# Antibody variants against a RelE/ParE family toxin

The target is a bacterial type II toxin-antitoxin system RelE/ParE family toxin: MIAIAKQEIFSRNLNVAKKYPVNLTQQAQKDLEQIFDYIAGDSVNNATNFILQLEKKVYALEDFPDRNPLIPENEFFGTDYRHLIYKKYRVVYRIAEKNVFVLRIFHGAKLLNL

The starting antibody Fv, with its heavy chain (HC) and light chain (LC) each numbered sequentially: VH: QVQLQESGPGLVKPSETLSLTCTVSGFSIKNDNWHWVRQAPGKGLEWLGVIKANGSTDYNTPFTSRLTISVDTSKNQFSLKLSSVTAADTAVYYCAREFVLALSHWGQGTLVTVSS VL: EIVLTQSPDFQSVTPKEKVTITCRASQSVLENLHWYQQKPDQSPKLLIKHVSMLESGIPSRFSGSGSGTDFTLTINSLEAEDAATYYCQQSNSAPWTFGQGTKLEIK

The two are predicted to dock like this:
Amino acid sequence: MIAIAKQEIFSRNLNVAKKYPVNLTQQAQKDLEQIFDYIAGDSVNNATNFILQLEKKVYALEDFPDRNPLIPENEFFGTDYRHLIYKKYRVVYRIAEKNVFVLRIFHGAKLLNL
Amino acid sequence: QVQLQESGPGLVKPSETLSLTCTVSGFSIKNDNWHWVRQAPGKGLEWLGVIKANGSTDYNTPFTSRLTISVDTSKNQFSLKLSSVTAADTAVYYCAREFVLALSHWGQGTLVTVSS
Amino acid sequence: EIVLTQSPDFQSVTPKEKVTITCRASQSVLENLHWYQQKPDQSPKLLIKHVSMLESGIPSRFSGSGSGTDFTLTINSLEAEDAATYYCQQSNSAPWTFGQGTKLEIK
């Protein structure tokens, strides 16, 4: 009895990796749709596949979202935002209250507008 | 902002053709896939079919002989025609936009009643 | 044709409690499984796409999980506004199909 209870407590501590709900802002969703439209002008199939893979990367931020680097623009904005990069696109996000909020998704050649 | 609006007659006689139009605003229909879904009163959702960006169509099996989905890019509209209707075709009809294999935007729906 | 079977068909639930709705596919749909909410006299609304991806503007009390043939929609701490009918839908293969729906009511 005591050994079983101790093992259960120990196992729960080893599995404490919490998932952070990933929330896209309305602007980030609009950014995804604009990227889709750009690619779909050439091929709807390519646009679908690209956005699906990009979204998989975005929603994978539910695991260890603080592993990605802080953005250089933070010095200018006074913020603590992070980004991940997928095929020249930047996904800019913040971590707050055990949630991930995706703020912008845009081509890395563009300037960040918040 | 994408908006979809169904329009067409609310009453159709048995054996005639049900004809509906979906008007899309805030977005061009050229490069997307567009769906029709219906819901009989008090029942669940039933997928009717899709017209794809390349002009090809897929129809749900019971409707393959009766259903036509078409697009008019000059009016930014797509349409549904369902021939030889019966009372079983009475439903609310929805048009919907596909985004990445999910139905992200829906029209408000229009009730079509099939009755003598 | 891929048949989606939801469980339960109907559930009466106390506010603040956790709600779980299941969807079982007759064959694998991979992760091409989506959830919709429909309130009375309204159009369906996309809640969750591709199993677990929360649509923009949807509260984080909604979550989805599963893969292949077995999928779950979870509402953590039910709100009164969540009273609706919920549908799963697969887009893995034509014809696209919906589950029969699960109606949630507030006690």

However plausible they look, the structures and binding effects described here are predictions, not measurements.

1. After HC K52→Q + HC A53→S + LC L54→S, the binder shows a predicted gain in affinity over the start. HC position 52 has no steady target contact either way, and HC S53 only grazes target V44, where alanine packed. LC position 54 keeps its hydrogen bond to target Y59, which runs through the backbone, while HC V100 gains contact with target F36. No single replacement can take the credit, and all three enter the working design.

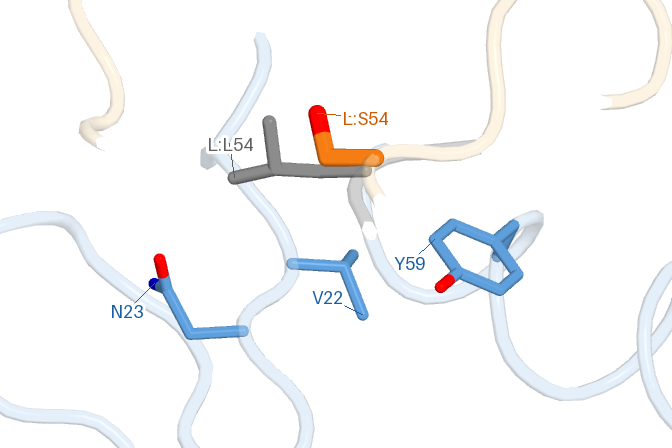
LC L54→S near target V22, N23 and Y59, with the old side chain gray, the new one orange and target residues blue. The close-ups each come from a single predicted structure, whose polar contacts are dashed; the discussion ignores those that don't recur across predictions.

2. With HC L101→D, the modelled association with the target deteriorates sharply. Leucine rests against T48 on a target helix, whereas the aspartate variant has no reliable binding pose. A likely reason is the cost of pulling a charge out of water into a spot suited to a nonpolar group. Leucine stays.

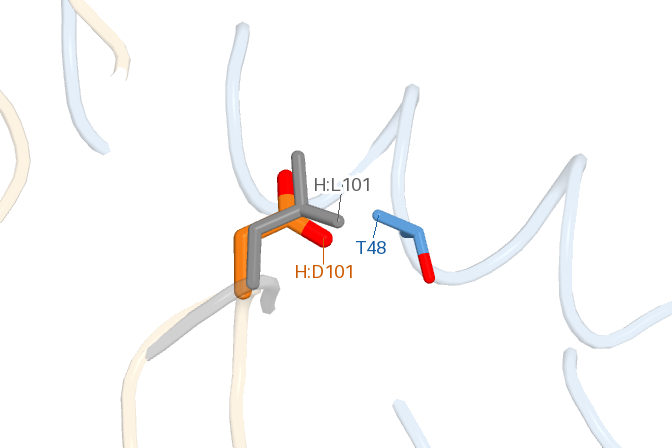
HC L101→D beside target T48, with the variant laid onto the earlier design's pose.

3. Consider LC S56→N, which worsens predicted binding. Serine hydrogen-bonds to the backbone of target L24 and fits against L24 and Q29. Asparagine merely brushes target L24, T25, Q26 and Q29. Both side chains are polar, so the difference probably lies in size and geometry, with the short hydroxyl better placed to meet the backbone. The working design keeps serine.

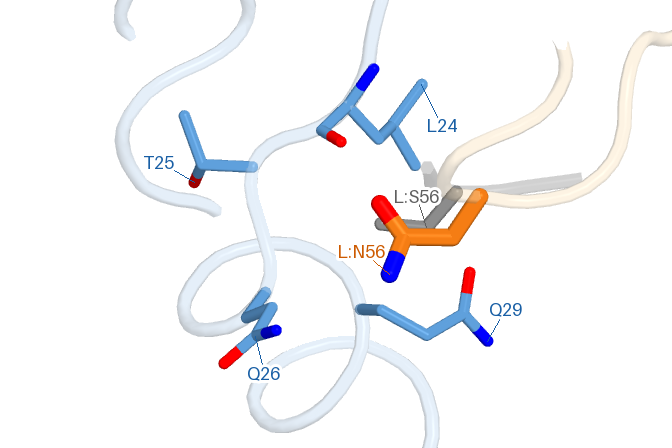
LC S56→N with target L24, T25, Q26 and Q29.

4. I'd call LC V51→A neutral for predicted binding. Neither residue makes a lasting contact with the target, which may be why trimming the side chain matters little, even within a binding loop. The replacement is not carried forward.

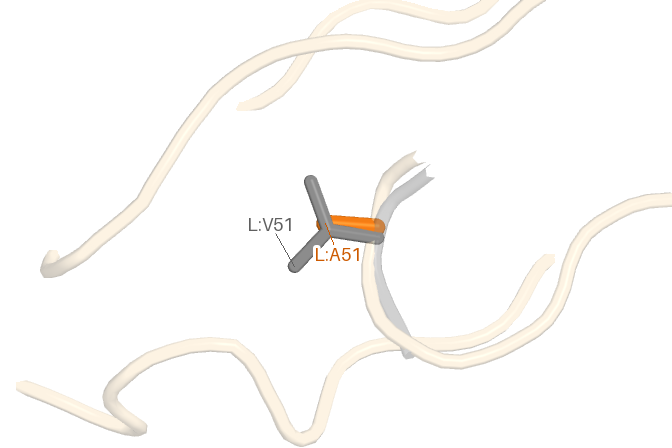
LC V51→A, with no target residue close enough to draw.

5. After HC V100→A, the binder is expected to show a large loss in affinity relative to the working design. Valine nestles against target F36, I51 and L52, a hydrophobic patch on the helices. With alanine, the complex cannot be placed with confidence. Losing two methyl groups plausibly leaves this patch underfilled, and valine is retained.

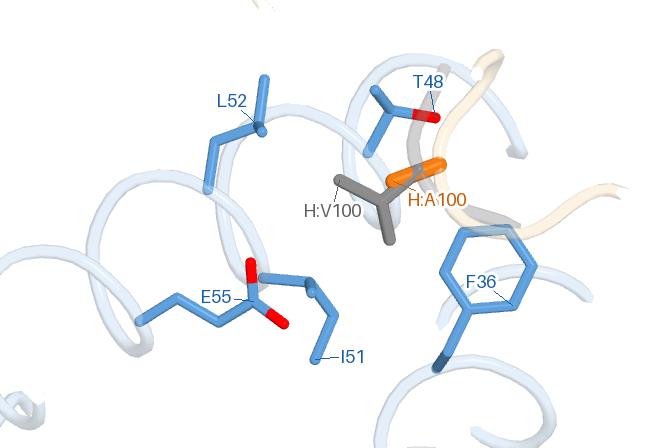
HC V100→A among target F36, T48, I51, L52 and E55.

6. With HC F99→M + LC M53→L + LC S54→F, predicted association falls off steeply. In the working design, HC F99 lies against target E33, F36 and I51, LC M53 meets target E55, K56 and Y59, and the LC S54 backbone bonds to that same tyrosine. The variant has no dependable pose. A lost ring, new branching or added bulk could each be responsible, and all three replacements are dropped.

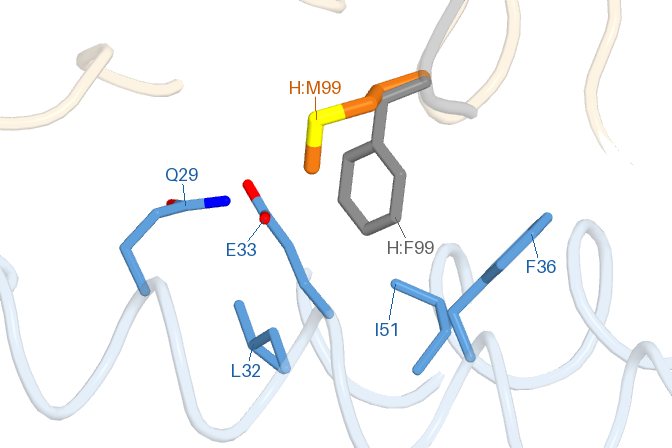
HC F99→M overlaid on the earlier pose, near target Q29, L32, E33, F36 and I51.

7. Consider LC M53→F, which greatly worsens computed binding. Methionine's flexible chain lies along target E55, K56 and Y59, but no convincing complex emerges with phenylalanine. Both are hydrophobic, so shape seems to matter here: a rigid ring may not follow the surface as methionine does. Methionine stays.

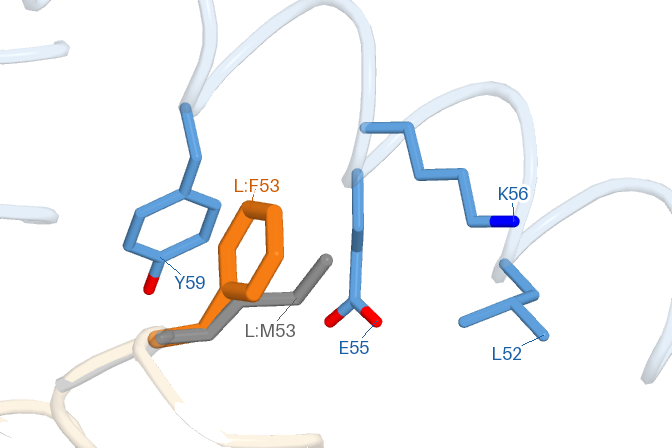
LC M53→F overlaid on the earlier pose, with target L52, E55, K56 and Y59.

8. I'd call HC S53→R + LC E55→R + LC S56→R a predicted loser for binding. HC R53 makes fuller contact with target V44, but LC position 55 loses its light touch on target Q29, and HC N31 leaves target A40. LC R56 keeps the bond to the target L24 backbone while its packing shifts from target L24 and Q29 to T25 and Q26. Keeping that bond is apparently not enough, though the blame cannot be divided. None of the arginines is kept.

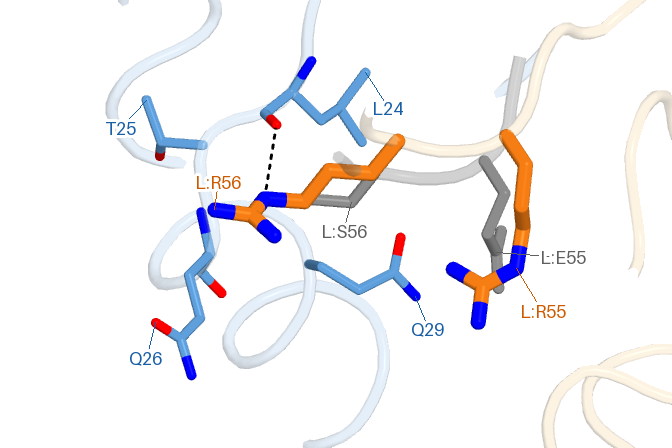
LC S56→R and LC E55→R near target L24, T25, Q26 and Q29.

9. After LC E31→D + LC K49→Y + LC S54→D, predicted affinity drops far below that of the working design. Beforehand, LC E31 and LC K49 form salt bridges with target K56 and E55 respectively, and the LC S54 backbone bonds to target Y59. The variant's pose is uncertain. Tyrosine lacks lysine's charge and aspartate has less reach than glutamate, so disrupted charge pairing is a reasonable guess. The set is discarded.

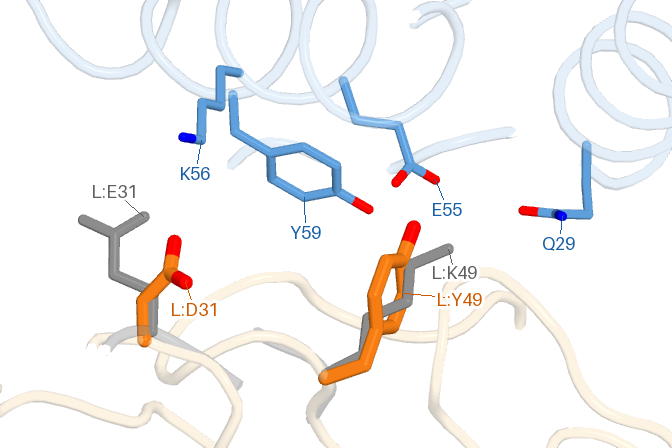
LC E31→D and LC K49→Y overlaid on the earlier pose, with target Q29, E55, K56 and Y59.

10. With HC D32→G + HC R97→K + LC S56→T, modelled association deteriorates badly. Glycine removes a negative charge close to target D37, but offers no contact in return. HC K97, though still positive, loses arginine's salt bridge with target E33. LC T56 sits against target Q26 and Q29 without the hydrogen bond to L24. These losses presumably outweigh any relief of repulsion, and the working design is unchanged.

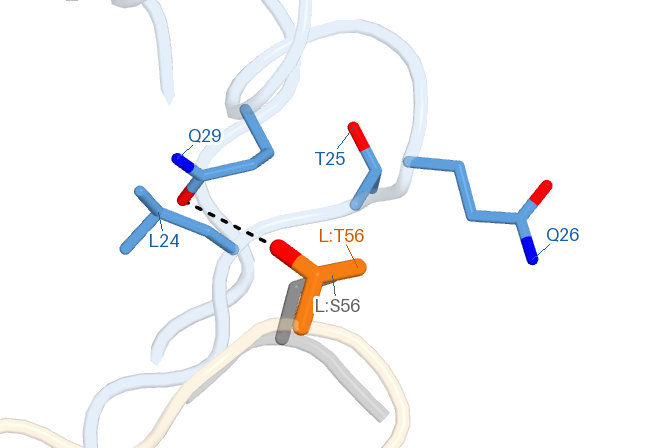
LC S56→T beside target L24, T25, Q26 and Q29.

11. Consider HC F27→W, which improves predicted binding. Phenylalanine only skims target E33, while tryptophan presses against both E33 and D37, one helical turn apart. Elsewhere, HC N31 gains a hydrogen bond to target D37, and HC F99 reaches target L32. The larger ring seems to close a gap at the interface. HC W27 joins the working design.

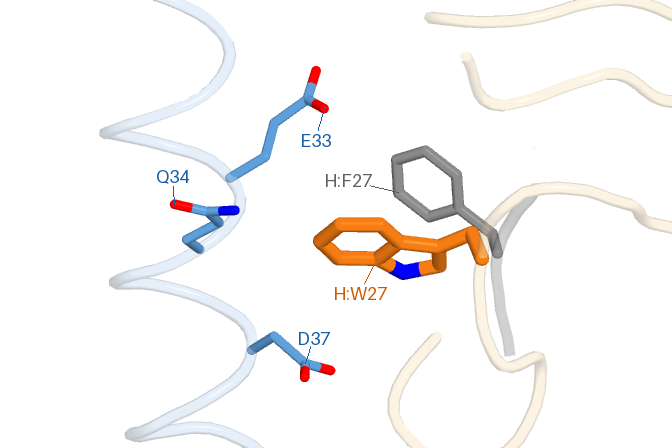
HC F27→W with target E33, Q34 and D37.

12. I'd call HC D32→Y a predicted winner for binding. Aspartate holds a negative charge near target D37, whereas tyrosine hydrogen-bonds to D37 and leans on target F36. The neighbors adjust: HC W27 trades its packing on target E33 and D37 for a hydrogen bond to E33, and HC N31 loses its bond to target D37. Turning a likely repulsion into favorable contacts appears to be worth that exchange. HC Y32 is carried forward.

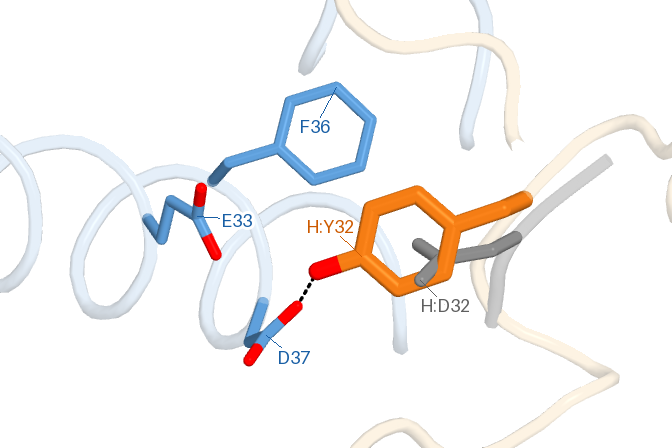
HC D32→Y beside target E33, F36 and D37.

13. After HC N31→M + HC R97→N + LC M53→K, the binder shows a large computed loss in affinity. The old residues supply contact with target A40, the salt bridge to target E33, and packing along target E55, K56 and Y59, respectively. No trustworthy pose shows what the new ones do. Neutral asparagine cannot form that salt bridge, which may contribute, but this trial does not isolate it. All three are set aside.

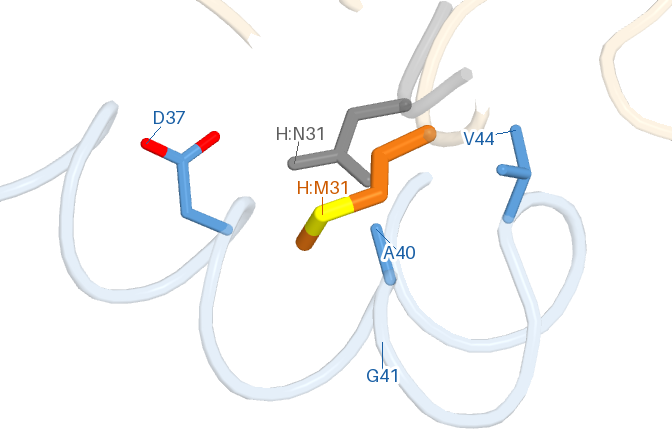
HC N31→M near target D37, A40, G41 and V44.

14. With HC N31→L + HC V100→W + LC H50→I, association is predicted to weaken greatly. In the working design, HC N31 meets target A40, HC V100 fits against target F36, I51 and L52, and LC H50 also touches L52. The variant yields no well-defined complex. Tryptophan may overfill the space that alanine seemed to underfill in trial 5, although the other replacements could matter too. None is adopted.

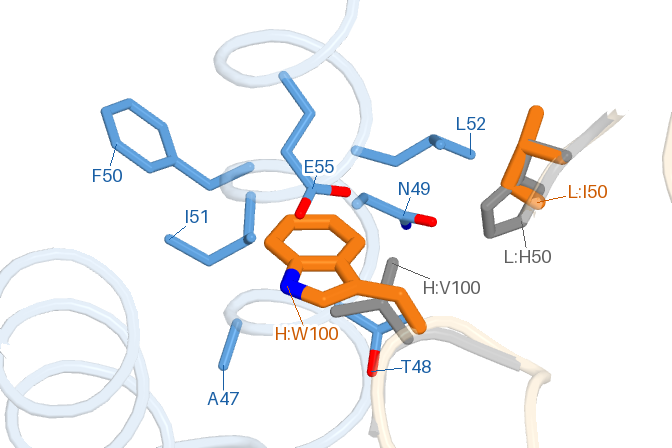
HC V100→W and LC H50→I overlaid on the earlier pose, with target residues including T48, I51, L52 and E55.

15. Consider HC S53→A, which leaves predicted binding about where it is. Serine by now sits against target V44, and alanine does the same, so the hydroxyl seems to add little. This reverses one replacement from trial 1 and hints that the gain there came from the others, though the surrounding design has since changed. Serine remains.

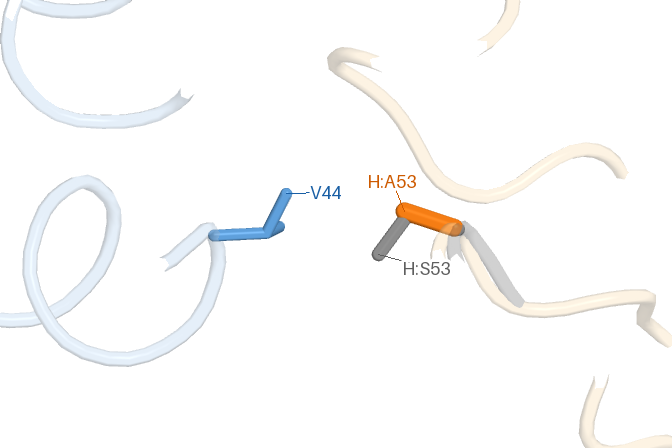
HC S53→A beside target V44.

The best design in the series carries HC F27→W + HC D32→Y + HC K52→Q + HC A53→S + LC L54→S. It has a confidently modelled interface and ranks far above the start in predicted binding.

Its sequence: VH: QVQLQESGPGLVKPSETLSLTCTVSGWSIKNYNWHWVRQAPGKGLEWLGVIQSNGSTDYNTPFTSRLTISVDTSKNQFSLKLSSVTAADTAVYYCAREFVLALSHWGQGTLVTVSS VL: EIVLTQSPDFQSVTPKEKVTITCRASQSVLENLHWYQQKPDQSPKLLIKHVSMSESGIPSRFSGSGSGTDFTLTINSLEAEDAATYYCQQSNSAPWTFGQGTKLEIK

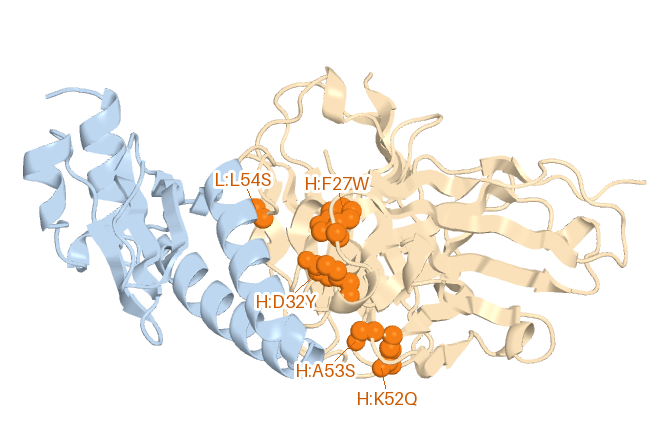
The whole final complex, with the target pale blue, the binder pale orange and side chains that differ from the start as orange spheres.

So what does this target want from a binder? The predictions favor a closely fitted hydrophobic center, with HC F99 and V100 covering target F36, I51 and L52, and LC H50 alongside. Valine does much better than alanine at HC 100. Leucine likewise beats aspartate at HC 101, although its contact with target T48 is not among the main ones in the final model.

Around the target's acidic E33 and D37, they favor aromatic side chains that can donate hydrogen bonds, HC W27 and Y32, together with the salt bridge from HC R97. On the light chain, they favor positive K49 opposite target E55, flexible M53 along target E55, K56 and Y59, and small S56 at the backbone of target L24. The case for HC F99, HC R97, LC K49 and LC H50 is less direct, since each is replaced only alongside other residues.

Alanine is tolerated at HC 53 and LC 51. The predictions argue against negative charge at HC 32 or 101, a phenyl ring at LC 53, a bulkier residue at LC 56, and sets of replacements that give up the salt bridges.